A methionine on a target helix, next to a phenylalanine and near a tyrosine, marks this site on ArsD, the arsenical resistance operon transcriptional repressor from Longimonas. The binder is a 67-residue minibinder. All structures and outcomes here are computed, not measured, and real binding may differ.

Target: MPLPTFSASLNRTKATMPKEATMPTIDVFDPPMCCSTGVCGPEADETLVAFSGALRKLRRHGAEVTRYNPSTTPEAFMDTAVVYDALMDDGHDVLPLILVDGEIVHTGDYPSRDELNQLVGLEPA

Starting binder: SFRDDLELARRFLKNGAPKNKRHAKVFSLLLRINFEFAKKHGEVSDEEIKEYYKIQEELKKLEKKLN

The two are predicted to dock like this:
């Protein structure tokens, strides 16, 4: 069993070309989704699961994905200017609100996987 | 839970207070969003409703004093 360093630490990690294109930064400002535990929204389970899966795939491809919730991370809503402005202008119906590289690309519902990929610029139309 | 949201709001007012009008407005809006969600799902007691409106009044007064 004394060999994991041999296969993991090779020149592959060093010799790999770091050709990272600019990875998108995705920020999702979720509406409340809590029930008795403050964890889930029952009516959106299938859509929310699919959306979360789409985000996980994007993260695996190098996207930087962060999610914010009004109950646990209220500071993000208060401190992000475009989100603040959208909430004050249009009310809470603007949630969920999705930013890509700091710009609002989608509001009011969760996009499909295909729509999300197009919004982040990773899939040709 | 909404009770947890109310407890956070009270701590916010006592310990961290909104730094400006923008913070006060957004915090008030977020608390309202959480309240509407809790009402929709039948998870708000009469006691919580009273506390919610007290907190909103305190935020409104504070907002008038802030820059």
């Amino acid at each position: 069993m004394p060999l994991p360093t041999f296969s993991a630490s090779l020149n592959r990690t060093k010799a790999t070309m770091p050709k990272e294109a600019t990875m998108p930064t995705i920020d999702v400002f979720d509406p409340p989704m809590c029930c008795s535990t403050g964890v889930c929204g029952p009516e959106a389970d299938e859509t929310l699961v699919a959306f979360s899966g789409a985000l996980r795939k994007l993260r695996r491809h190098g996207a930087e994905v962060t999610r914010y919730n009004p109950s646990t991370t209220p500071e993000a809503f208060m401190d992000t200017a475009v989100v603040y402005d959208a909430l004050m202008d249009d009310g809470h119906d603007v949630l969920p609100l999705i930013l890509v590289d700091g710009e609002i690309v989608h509001t009011g519902d969760y996009p499909s996987r295909d729509e999300l990929n197009q919004l982040v610029g990773l899939e040709p139309a | 839970s909404f009770r947890d949201d109310l407890e956070l709001a009270r701590r916010f007012l006592k310990n961290g207070a909104p730094k400006n009008k923008r913070h006060a407005k957004v915090f008030s809006l977020l608390l309202r969003i959480n309240f509407e969600f809790a009402k929709k799902h039948g998870e708000v007691s009469d006691e919580e409703i009273k506390e919610y409106y007290k907190i909103q009044e305190e935020l409104k007064k504070l907002e008038k004093k802030l820059n």

Each step replaces binder residues in the current lead, the best design so far, and is judged against it.

## Step 1: Ala17

Is Ala17 to Ile tolerated without loss of predicted affinity?

Result: Yes, and it even improves, making this the current lead. The loop alanine has no steady contact, whereas isoleucine reaches target Met78, probably adding hydrophobic cover. Binder Phe12 also picks up target Pro74.

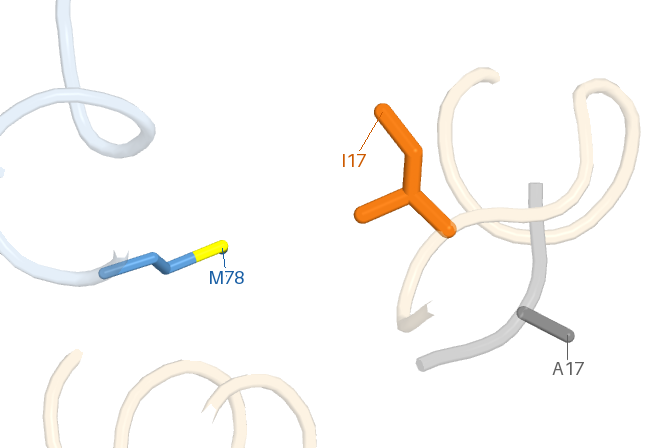
Ala17 to Ile beside target Met78, with the old side chain gray, the new one orange and target residues blue. Here and below, any dashes link polar atoms that lie close in one sampled model; the description keeps to bonds found in a majority of the models.

## Step 2: Phe12, Asn34, Phe37

With Phe12 to Tyr, Asn34 to Leu and Phe37 to His, would the binder hold on more firmly?

Result: No, about as firmly in the prediction, so the lead stays. Tyr12, in helix 1, hydrogen-bonds to target Glu75 but leaves Met78. In helix 2, Leu34 adds target Pro32 and Ser71, and His37 adds Cys34. The extra contacts bring no net gain.

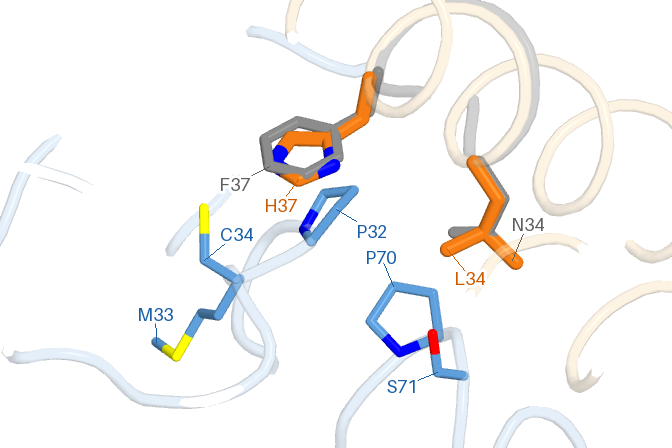
Phe37 to His and Asn34 to Leu, with target Pro32, Met33, Cys34, Pro70 and Ser71.

## Step 3: Leu29, Asn34, Phe37

Tighter or looser binding after Leu29 to Arg, Asn34 to Gln and Phe37 to Ile?

Result: Far looser, as predicted; the set is dropped. The original residues rest on target Leu87 and Met88, on Pro70, and on Pro32 and Met33, respectively. The variant cannot be placed reliably, and no single replacement can be blamed.

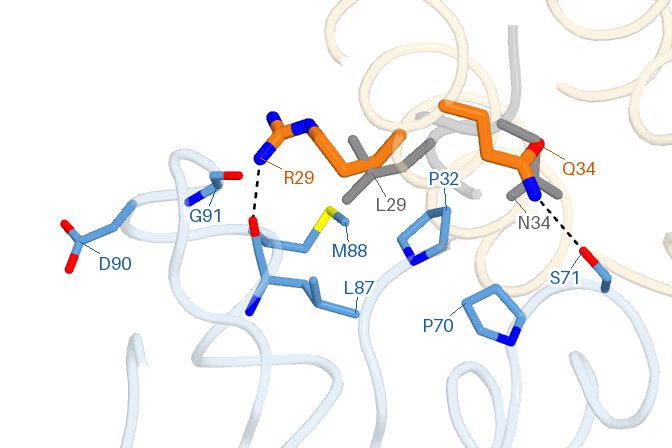
Asn34 to Gln and Leu29 to Arg, near target Pro70, Ser71, Leu87 and Met88.

## Step 4: Phe12, Arg22, Phe37

Are Phe12 to Gln, Arg22 to Met and Phe37 to Leu tolerated?

Result: No, predicted affinity falls sharply, and the lead stays. The binding position becomes uncertain. Removing aromatic rings from target Pro74 and Pro32 while altering the contact with Tyr84 may be too much at once.

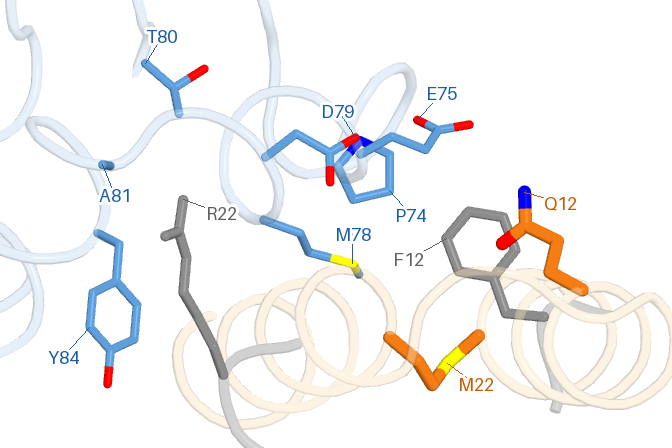
Phe12 to Gln and Arg22 to Met, laid onto the earlier design's pose near target Pro74, Met78 and Tyr84.

## Step 5: Arg22

Would Arg22 to Ile give a firmer hold?

Result: No, the modelled hold is less firm, so arginine stays. Both helix 2 side chains lie against target Tyr84, so the contacts leave the loss unexplained. Short, branched isoleucine may cover the ring less well.

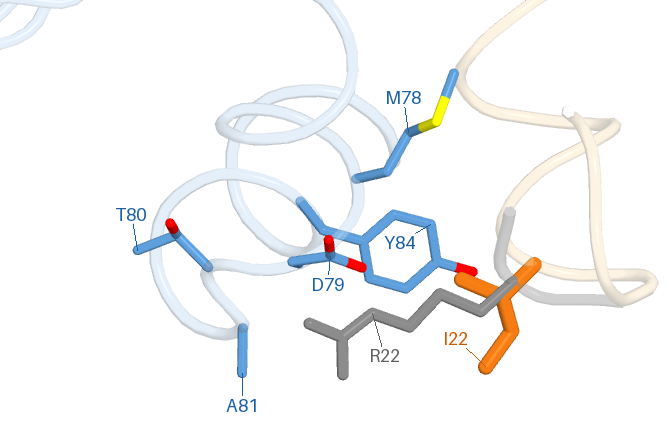
Arg22 to Ile near target Asp79 and Tyr84.

## Step 6: Leu30

Tighter or looser after Leu30 to Phe?

Result: Predicted binding is much looser, and leucine stays. It nestles against target Pro74 and Phe77 from the middle of helix 2, while the variant finds no dependable placement. The rigid ring is probably too bulky here.

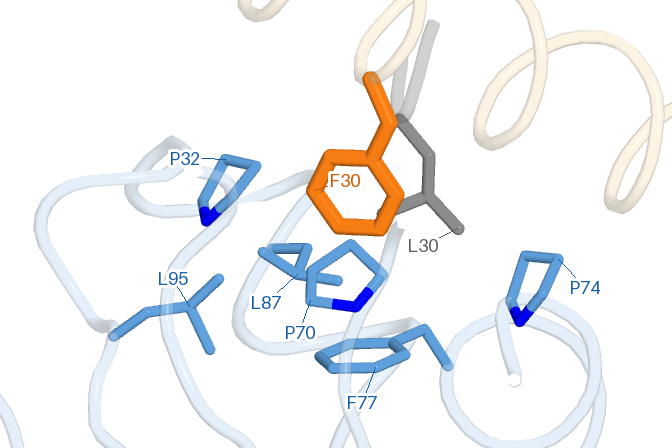
Leu30 to Phe among target Pro70, Pro74, Phe77 and Leu87.

## Step 7: Phe12, Val26, Ile33

Are Phe12 to Tyr, Val26 to Met and Ile33 to Met tolerated?

Result: Yes, and computed affinity improves; all three enter the current lead. In helix 2, Met26 keeps valine's contacts with target Phe77, Met78 and Tyr84 and extends to Leu87 and Met88. Tyr12 hydrogen-bonds to target Glu75, and binder Met33 keeps target Pro32 and His92. The backbone of binder Arg22 gains a hydrogen bond to target Tyr84. This step alone cannot apportion the credit.

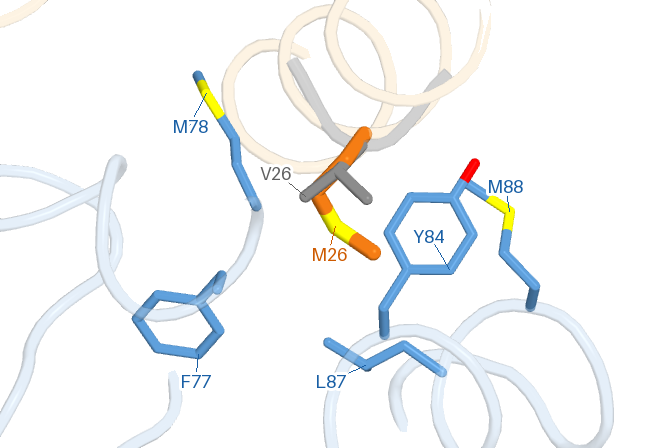
Val26 to Met with target Phe77, Met78, Tyr84, Leu87 and Met88.

## Step 8: Ile17, Arg22, His23

Would Ile17 to Trp, Arg22 to Leu and His23 to Ser make the binder hold more firmly?

Result: No, far less firmly in the prediction; none is kept. Trp17 loses target Met78. Leu22 keeps the backbone hydrogen bond to target Tyr84 but loses the packing there and the salt bridge arginine now makes with Asp85. Ser23 only grazes Met78 and gives up histidine's hydrogen bond to target Asp79. Any of these losses could contribute.

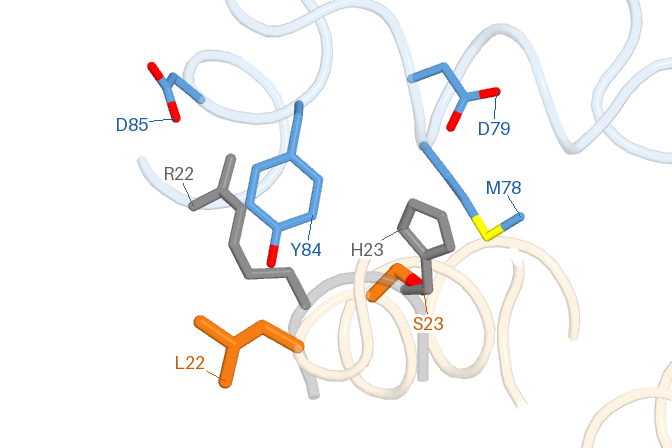
Arg22 to Leu and His23 to Ser, with target Met78, Asp79, Tyr84 and Asp85.

## Step 9: Glu43

Tighter or looser after Glu43 to Met?

Result: Neither, really, by prediction, and the lead stays. This loop position makes no steady target contact with either side chain.

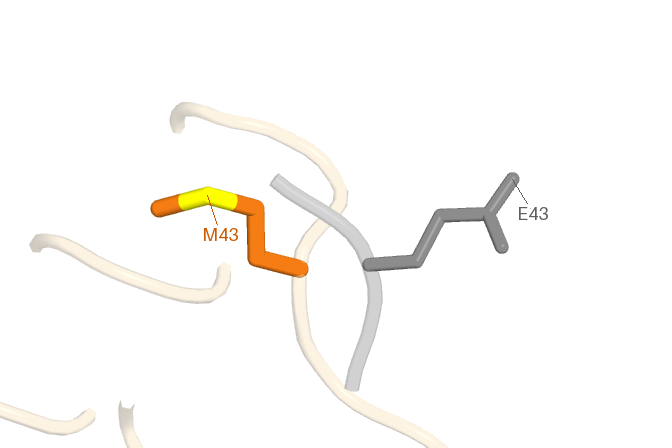
Glu43 to Met, with no target residue close enough to draw.

## Step 10: His23

Is His23 to Gln tolerated?

Result: Yes, with predicted affinity about unchanged, though the lead keeps histidine. From helix 2, glutamine likewise leans on target Met78 and hydrogen-bonds to Asp79, suggesting that similar reach and a donor group suffice.

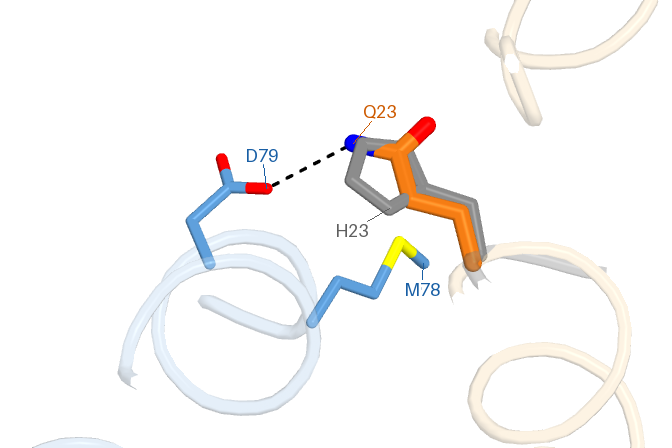
His23 to Gln with target Met78 and Asp79.

## Step 11: Leu29

Would Leu29 to Lys give a firmer hold?

Result: Yes, a firmer one is predicted, and this becomes the current lead. Leucine by now only brushes target Leu87, whereas lysine lies along Leu87 and Met88. Its carbon chain probably supplies the packing while its charge stays in water. Binder Leu8 also gains target Ser71 and Thr72, and Tyr12 moves its hydrogen bond from Glu75 to the Thr72 backbone.

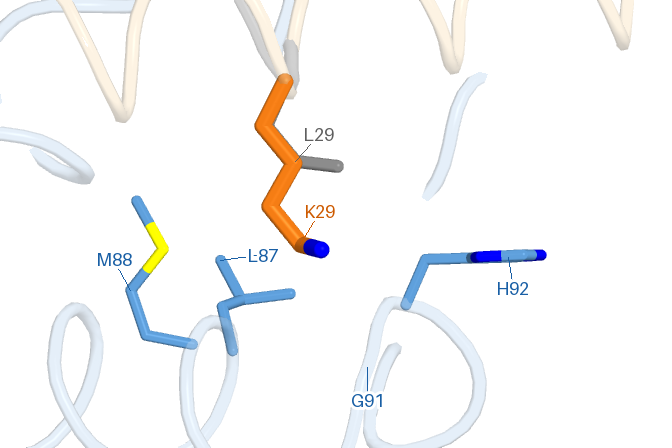
Leu29 to Lys with target Leu87, Met88, Gly91 and His92.

## Step 12: Lys29

Tighter or looser after Lys29 to Ala?

Result: Looser, as modelled, so lysine stays. Alanine loses target Leu87 and scarcely reaches Met88, which suggests that length matters here. Binder Tyr12 also loses its hydrogen bond to target Thr72.

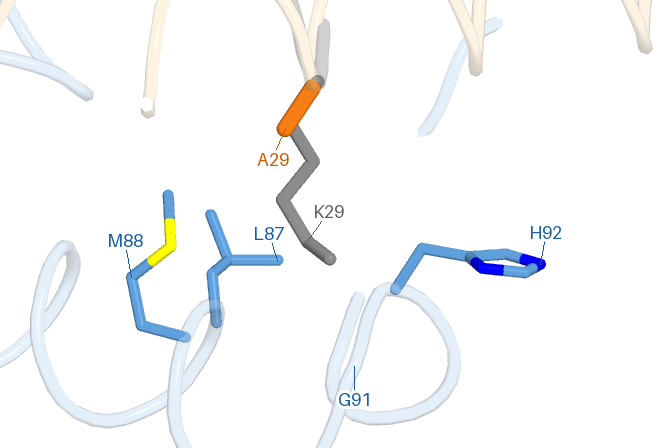
Lys29 to Ala with target Leu87, Met88, Gly91 and His92.

## Step 13: Tyr12

Is Tyr12 to Phe tolerated?

Result: Yes, with little change in expected affinity; the lead keeps tyrosine. Phenylalanine stays on target Pro74 but loses Glu75 and the hydrogen bond to Thr72. The hydroxyl appears dispensable.

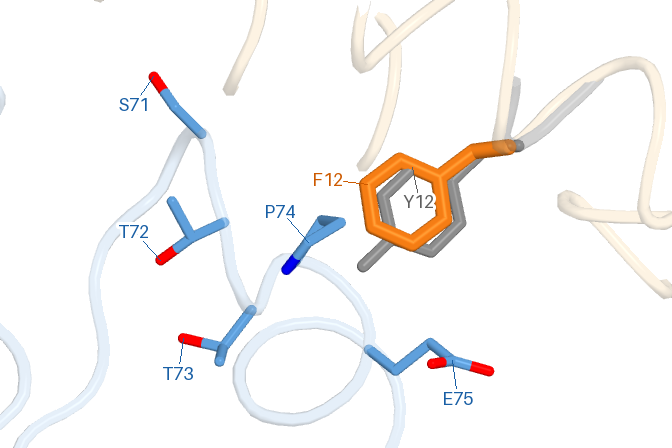
Tyr12 to Phe near target Thr72, Pro74 and Glu75.

## Step 14: Arg22, Phe27, Phe37

Would Arg22 to Ile, Phe27 to Leu and Phe37 to Leu hold the target more firmly?

Result: No, the predicted hold is far weaker, and the set is dropped. Ile22, already unfavorable alone, loses the hydrogen bond to target Tyr84 and the salt bridge with Asp85. Leu27, in helix 2, largely withdraws from target Met78. Leu37 keeps target Pro32 and Met33 and adds Cys34. Their separate shares are unknown.

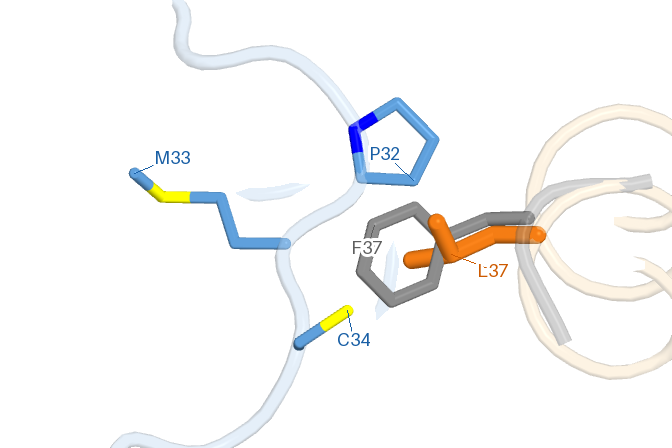
Phe37 to Leu with target Pro32, Met33 and Cys34.

## Step 15: Tyr12, Arg22, Asn34

Tighter or looser after Tyr12 to Asn, Arg22 to Tyr and Asn34 to Asp?

Result: Neither, really, in the prediction, so the lead stands. Asn12 and Asp34 lose their hydrogen bonds to target Thr72 and Ser71 and make only glancing contact. Tyr22 keeps both packing and backbone hydrogen bond with target Tyr84, without the Asp85 salt bridge. A new salt bridge from binder Lys19 to target Glu75 may offset these losses.

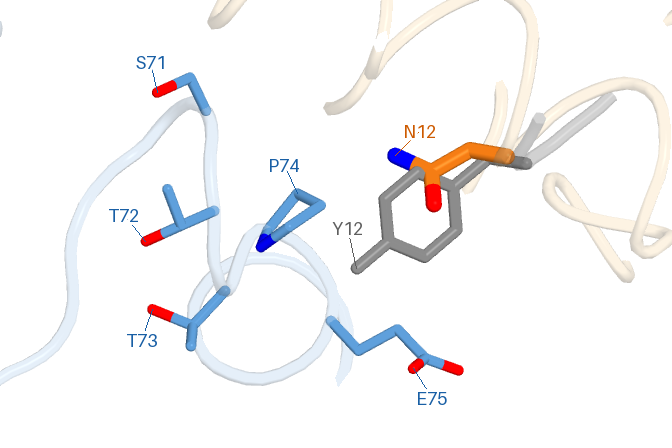
Tyr12 to Asn near target Ser71, Thr72, Pro74 and Glu75.

## Step 16: Met26

Is Met26 to Val tolerated?

Result: No, much of the predicted affinity is lost, and methionine stays. Valine keeps target Phe77, Met78 and Tyr84 but falls short of Leu87 and Met88. This isolated reversal suggests that methionine's reach was important to the gain in step 7.

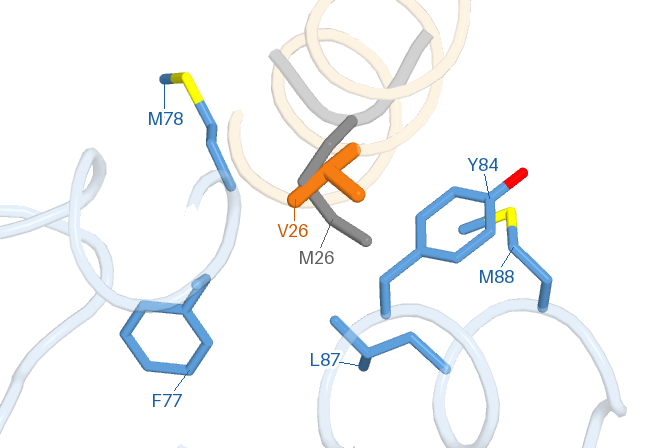
Met26 to Val with target Phe77, Met78, Tyr84, Leu87 and Met88.

## What the target wants

The best design is the lead from step 11, carrying Tyr12, Ile17, Met26, Lys29 and Met33. Its modelled interface is confident, and it is predicted to bind far better than the start.

Final binder: SFRDDLELARRYLKNGIPKNKRHAKMFSKLLRMNFEFAKKHGEVSDEEIKEYYKIQEELKKLEKKLN

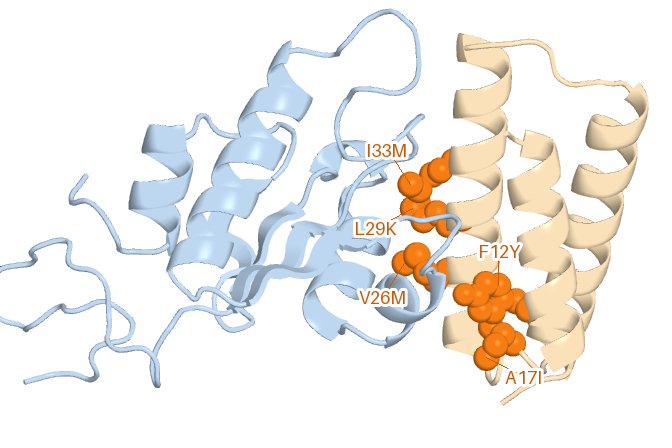
The final complex, target pale blue and binder pale orange, with side chains that differ from the start as orange spheres.

The predictions favor broad cover of the hydrophobic patch formed by target Phe77, Met78, Tyr84, Leu87 and Met88, mainly from binder helix 2. On the binder, they favor long, flexible methionine at 26, lysine at 29, leucine at 30 and isoleucine at loop position 17. Position 23 accepts histidine or glutamine, each bonding to target Asp79. Position 22 suits arginine, and possibly tyrosine, against target Tyr84.

Binder Phe27 on target Met78, and binder Met33 and Phe37 around target Pro32, complete the cover, though none is tested alone. Binder positions 12 and 34 appear more forgiving, and extra contacts or hydrogen bonds do not guarantee better predicted binding.

The predictions argue against shortening binder residues 26 or 29, against isoleucine at 22 and against phenylalanine at 30.